Tuning a nanobody against a Clostridioides difficile metallopeptidase domain

The surface in question is a patch where a helix lies beside a loop that runs into a beta strand. It belongs to a YgjP-like metallopeptidase domain-containing protein from Clostridioides difficile, and the binder is a nanobody of 125 residues. All structures here are predicted, and every verdict on binding is computed from those models rather than measured.

Target sequence: MKDILKKWYKSESEKIVIEKLQKLKNKSEIMNSLTPACIKVKEQNKRWGSCTSKGNIYINSKISMTRPKSIEYILVHEFSHLVHMNHSKEFYKFVGRIMPSYKEEEVWLKNNSYKLKL

Starting nanobody: QVQLVESGGGSVQAGGSLRLSCVASGDTSSIYIMGWFRQAPGKEREGVAALSTKLGYTYYADSVKGRFTVSLDNAKNTVYLQMNSLKPEDTALYYCAANNALYVGTIREENFDYWGQGTQVTVSA

Computed backbone of the complex, before any changes:
Amino acid sequence: MKDILKKWYKSESEKIVIEKLQKLKNKSEIMNSLTPACIKVKEQNKRWGSCTSKGNIYINSKISMTRPKSIEYILVHEFSHLVHMNHSKEFYKFVGRIMPSYKEEEVWLKNNSYKLKL
Amino acid sequence: QVQLVESGGGSVQAGGSLRLSCVASGDTSSIYIMGWFRQAPGKEREGVAALSTKLGYTYYADSVKGRFTVSLDNAKNTVYLQMNSLKPEDTALYYCAANNALYVGTIREENFDYWGQGTQVTVSA
Repeated sequence: MKDILKKWYKSESEKIVIEKLQKLKNKSEIMNSLTPACIKVKEQNKRWGSCTSKGNIYINSKISMTRPKSIEYILVHEFSHLVHMNHSKEFYKFVGRIMPSYKEEEVWLKNNSYKLKL
Repeated sequence: QVQLVESGGGSVQAGGSLRLSCVASGDTSSIYIMGWFRQAPGKEREGVAALSTKLGYTYYADSVKGRFTVSLDNAKNTVYLQMNSLKPEDTALYYCAANNALYVGTIREENFDYWGQGTQVTVSA
């Protein structure tokens, strides 16, 4: 049962990530200019996404369980690590250039992520 | 859960052609990238060619561009590597590889989850 549900969530998350990335790249020249080495949806503990120093972006397989604007924020956040690896003022300024409303989603995710345990 | 089986390797004289096949089986529903790597004696395994099973993107290493063509038969879950104008330096063990990544910007071994056992290609001068 859990394995079937996890597979379904992963498949749904893959579809959503592809759709959101296409829309983000169409509406943001900054997003369109960012080229990760790899994007993969996989099971992760205690985080919605990550970006390695080599430019590999990993998105939590449960991301389909959160709201569309939070998904958008998570993608922008991880792509921004291609330019700013640390969570500095420069990093958040860069995020804000792509998604000015990012603070609302950051707060929402902080308050709601604990509800998404599997 | 995903098994990859290569075939079509063999020996050929320089200038010749070979066609490699890789059949994917098992839980292939989340396999978005399939490709080919090769390892020559004494060298590291390197990416040769890959394609996206859903989006139609293809990638080729500079050393094979224009000579090799990767293609997909979705009905048979089979990826092919057509190798033309073969050179002695193409001699290697060729591996089929797959992953569930949505996008790859470069073909790097670390990003592939599933691997075949390899098929030998030998090109004599």

Residues are numbered sequentially along each chain, without an antibody numbering scheme. On the target, the helix contributes Glu14, Lys15, Val17, Ile18, Leu21, Gln22 and Lys25 to the patch. The loop runs from Leu34 to Ala37, the strand supplies Cys38, Ile39 and Val41, and Phe79 comes from another helical stretch. Every swap is made in the nanobody, and each mutant is compared with the parent, meaning the best design so far. The starting design has no reliable placement on the target, so there are no trustworthy contacts to read at the outset.

The first mutant carries A101L, in the nanobody's CDR3 loop, and its predicted affinity is about the same as the parent's. Leucine offers more hydrophobic surface than alanine, but the model cannot settle on a pose with either. The parent stays.

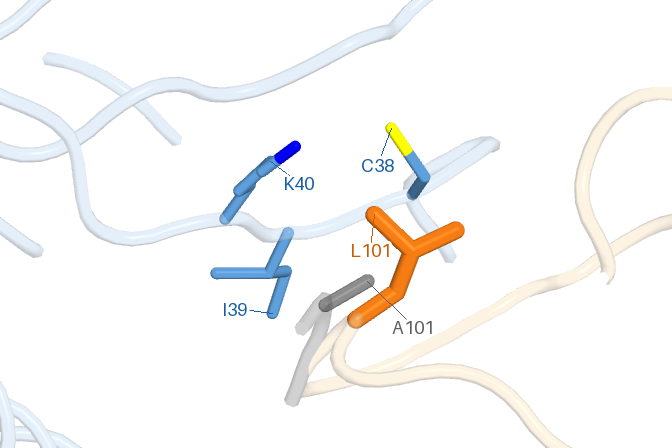
The A101L swap near target Cys38, Ile39 and Lys40, with the old side chain in gray, the new one in orange and target residues in blue. These views use one predicted model apiece and draw its polar contacts as dashes; the text follows the consensus of the predictions, so the two can differ.

Combining Y32L in CDR1 with G105E in CDR3 is predicted to weaken binding. One swap removes an aromatic ring, and the other puts a long acidic side chain where there was none. With the pose uncertain before and after, contacts cannot explain the decline, and neither swap can be blamed alone. Both are dropped.

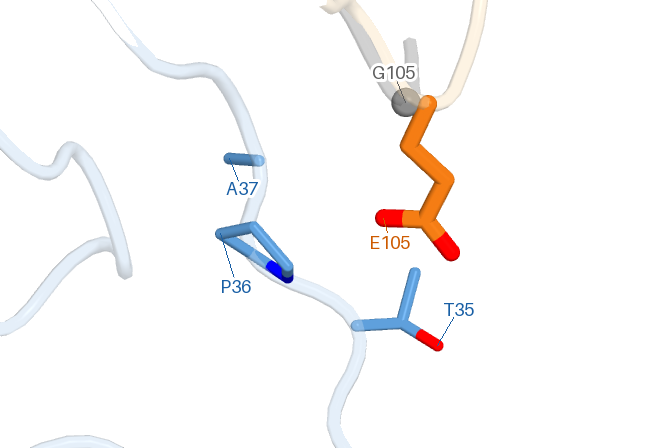
The G105E swap with target Thr35, Pro36 and Ala37.

With Y103R, in CDR3, the nanobody is less likely to bind, by the model. A flat aromatic side chain becomes a flexible, positively charged one. That may be a poor trade at this position, though there is no dependable pose in which to check. Tyr103 is kept.

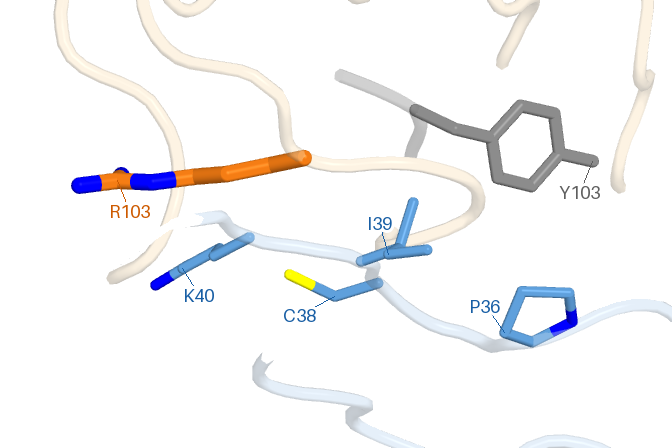
The Y103R swap with target Pro36, Cys38, Ile39 and Lys40.

Making Y103R together with G105R is predicted to be harmful. The loop gains two positive charges, and its position on the target remains unresolved. Since Y103R is unfavorable by itself, this mutant says little about Arg105, except that it does not rescue the other swap. The parent is unchanged.

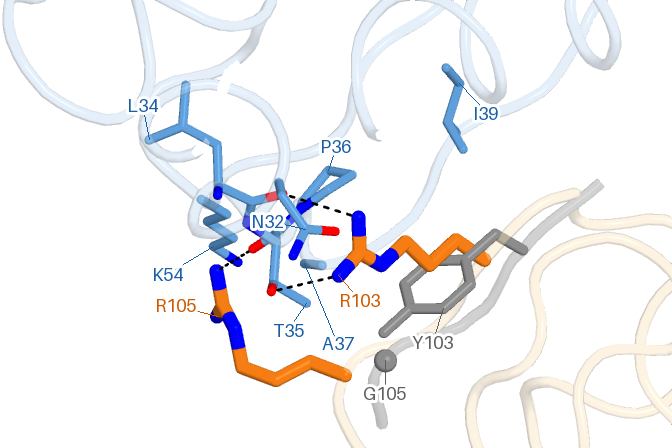
The Y103R and G105R swaps with target Asn32, Leu34, Thr35, Pro36, Ala37, Ile39 and Lys54.

A101W leaves predicted binding essentially where it was. Tryptophan is the bulkiest side chain available, yet like leucine it yields no settled complex. Extra size at position 101 seems not to be what this parent lacks, and alanine stays.

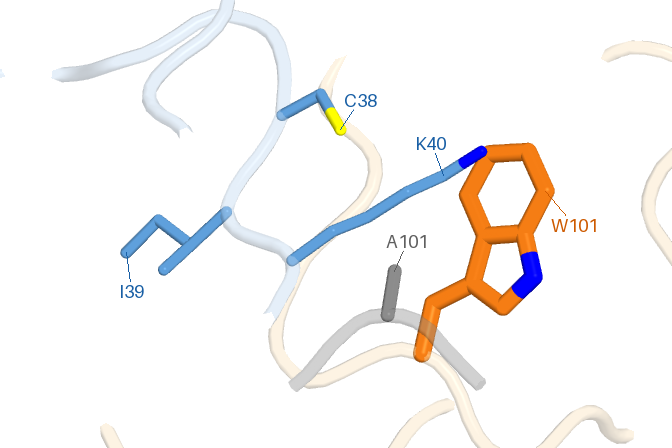
The A101W swap with target Cys38, Ile39 and Lys40.

Farther along CDR3, R108Y is predicted to be harmless but no help. It trades a positive charge for an aromatic ring, and the model is unsure of the docking in both cases. The swap is not carried forward.

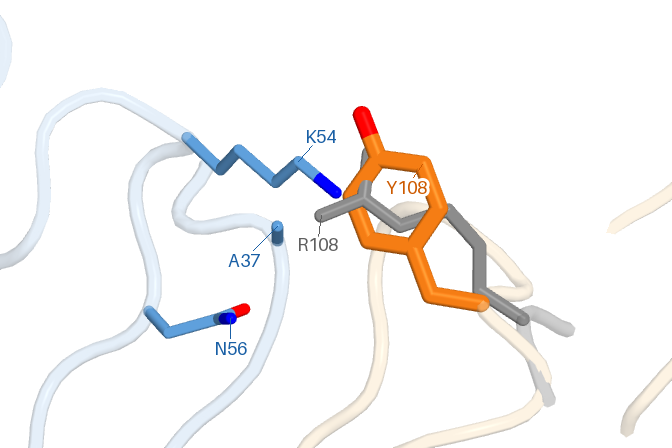
The R108Y swap with target Ala37, Lys54 and Asn56.

For T106S, also in CDR3, predicted affinity is about level with the parent's. This conservative swap removes a methyl group and keeps the hydroxyl. No clear pose emerges, and the starting design remains the parent.

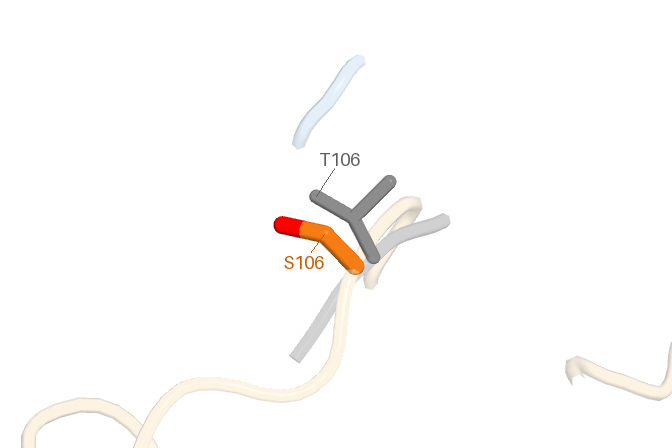
The T106S swap, with no target residue close enough to draw.

The CDR3 pair V104T and G105D is predicted to strengthen binding greatly. The model now places the nanobody with confidence. Thr104 only grazes target Ala37 and Cys38, while Asp105 rests against Ala37 and forms a main-chain hydrogen bond with it. Elsewhere in CDR3, Leu102 and Tyr103 hydrogen-bond through their backbones to that of target Ile39, much as neighboring strands pair in a sheet.

Glycine can make main-chain hydrogen bonds too, but it is very flexible, so aspartate may help by narrowing the loop's choice of shapes. Threonine keeps the branched shape of valine while adding polarity. This mutant cannot divide the credit between the swaps, and both go into the new parent.

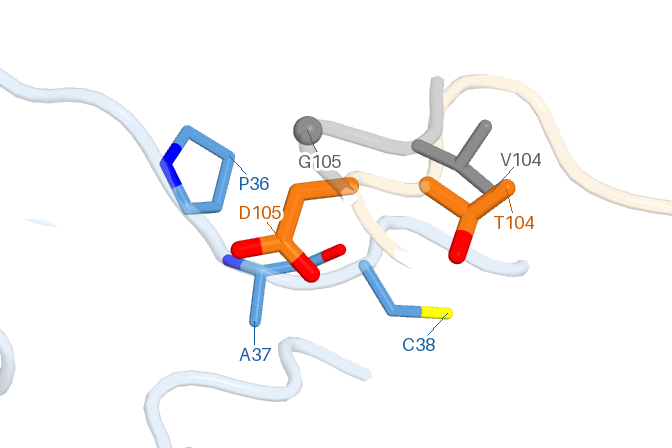
The V104T and G105D swaps with target Pro36, Ala37 and Cys38.

A mutant with A101G and D105G is far less likely to bind, by the model. In the parent, Ala101 touches target Lys40 and Asp105 sits against target Ala37. With both side chains gone, the pose becomes uncertain again. Two glycines plausibly loosen the loop as well as removing contact surface, though their separate effects are hidden here. The parent keeps Ala101 and Asp105.

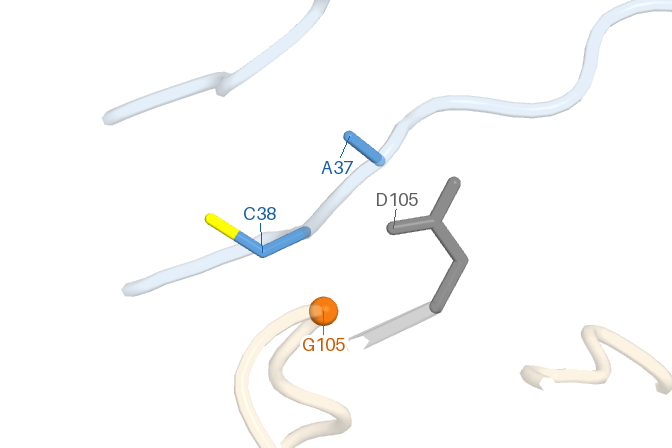
The D105G swap with target Ala37 and Cys38.

Predicted affinity is much higher with Y103W. The old tyrosine lies against target Thr35, Pro36, Ala37 and Ile39. Tryptophan keeps the packing with Pro36 and Ile39 and the main-chain bond to Ile39, and it adds a hydrogen bond to the backbone of Pro36. Its indole offers a broad nonpolar face and an NH donor, a likely match for a spot where hydrophobic side chains flank an available carbonyl.

Some contacts are given up. Position 103 no longer leans on Thr35 or Ala37, nanobody Leu55 leaves target Ile18, nanobody Ala101 leaves target Lys40, and nanobody Leu102 loses its main-chain bond to Ile39. One well-fitted residue can apparently outweigh such losses, and Trp103 joins the parent.

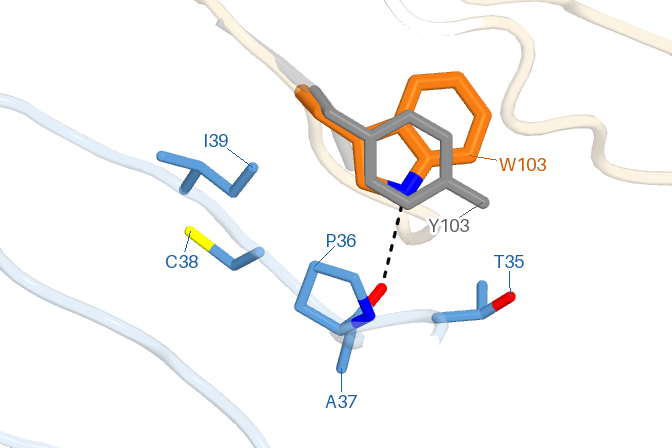
The Y103W swap with target Thr35, Pro36, Ala37, Cys38 and Ile39.

N99S, near the start of CDR3, is predicted to be helpful. Neither asparagine nor serine keeps steady contact with the target, so direct contacts do not explain the gain. The visible change is in CDR2, where Leu55 returns to target Ile18. The smaller residue may let the loops settle differently against the helix. This mutant becomes the parent.

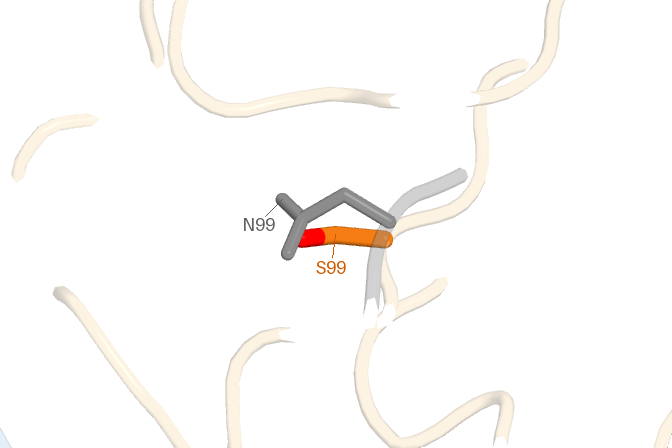
The N99S swap, with no target residue near enough to be shown.

The CDR3 swap L102T is predicted to weaken binding sharply. Leu102 nestles against target Glu14, Ile18 and Ile39, bridging the helix and the strand. Threonine is shorter, more polar and branched close to the backbone, so it probably cannot fill that space, and the model loses its reliable pose. Leucine is retained.

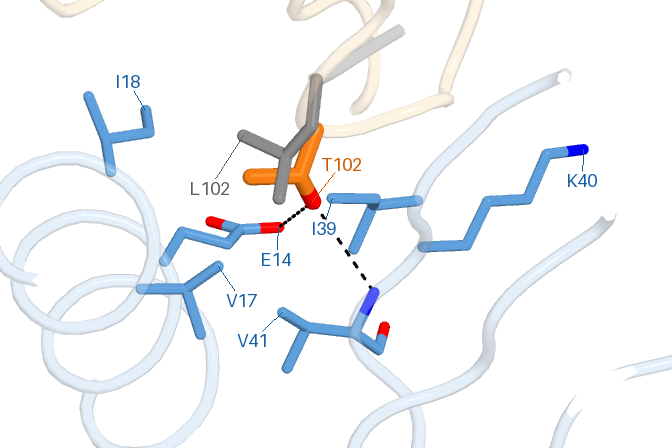
The L102T swap with target Glu14, Val17, Ile18, Ile39, Lys40 and Val41.

With D105R, predicted affinity is lower. Arginine keeps both the main-chain bond and the packing with target Ala37, so the contacts do not account for the drop. The reversed charge or the longer, more mobile side chain could be responsible. The parent holds on to Asp105.

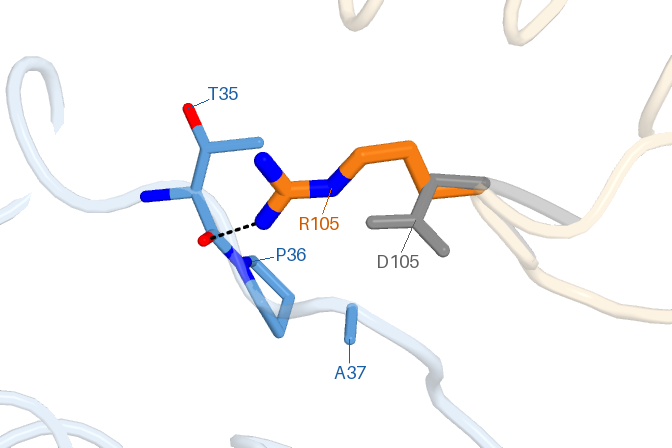
The D105R swap with target Thr35, Pro36 and Ala37.

Y32R in CDR1 and L102Y in CDR3 together make the nanobody much less likely to bind, by the model. In the parent, Tyr32 and Leu102 both press against target Ile18, and the mutant has no dependable pose. Arginine may bring charge too close to that hydrophobic side chain, and a rigid tyrosine may not fit the space leucine occupies. Either or both could be at fault, and neither is kept.

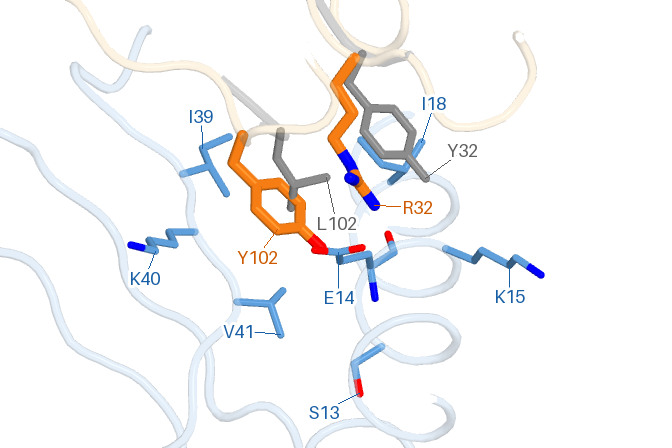
The L102Y and Y32R mutant laid onto the parent's pose, with target Ser13, Glu14, Lys15, Ile18, Ile39, Lys40 and Val41.

D105G on its own is predicted to be very harmful. Glycine preserves the main-chain bond to target Ala37 but loses the packing against it. Because this swap stands alone, it shows that Asp105 matters in the current parent, and that the hydrogen bond is not the whole story. Arginine packs here and still falls short of aspartate, which suggests that side-chain length, charge or loop shape also counts. The parent stands.

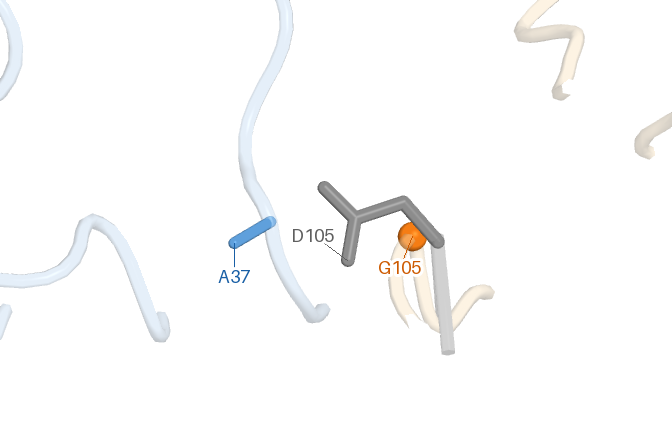
The D105G swap with target Ala37.

The best design overall is the N99S mutant, which also carries Y103W, V104T and G105D. It has a confidently modelled interface and is predicted to bind far better than the starting nanobody.

Final nanobody: QVQLVESGGGSVQAGGSLRLSCVASGDTSSIYIMGWFRQAPGKEREGVAALSTKLGYTYYADSVKGRFTVSLDNAKNTVYLQMNSLKPEDTALYYCAASNALWTDTIREENFDYWGQGTQVTVSA

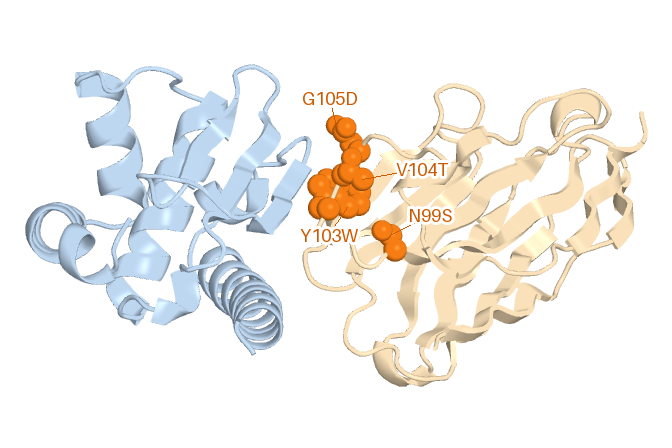
The whole final complex, with the target in pale blue, the nanobody in pale orange and side chains that differ from the start as orange spheres.

The predictions favor a binder that covers the target's hydrophobic helix face while hydrogen-bonding to the backbone of the adjoining loop and strand. Target Ile18 gathers nanobody Tyr32, Lys54, Leu55 and Leu102 around it. Leu55 also reaches target Leu21, Lys54 makes a hydrogen bond involving backbone with target Gln22, and nanobody Tyr57 covers target Thr35 and Pro36. These CDR2 residues are never swapped, so their importance is inferred from the structure alone.

Within CDR3, the models prefer an aliphatic leucine at 102 between target Ile18 and Ile39, a large aromatic donor such as tryptophan at 103 against Pro36 and Ile39, and a short acidic aspartate at 105 beside Ala37. A small serine at 99 seems to help indirectly, while the value of Thr104 is never isolated. The predictions argue against a small polar residue at 102, arginine at 103 or 105, glycine at 105, and the joint replacement of Tyr32 and Leu102 with arginine and tyrosine.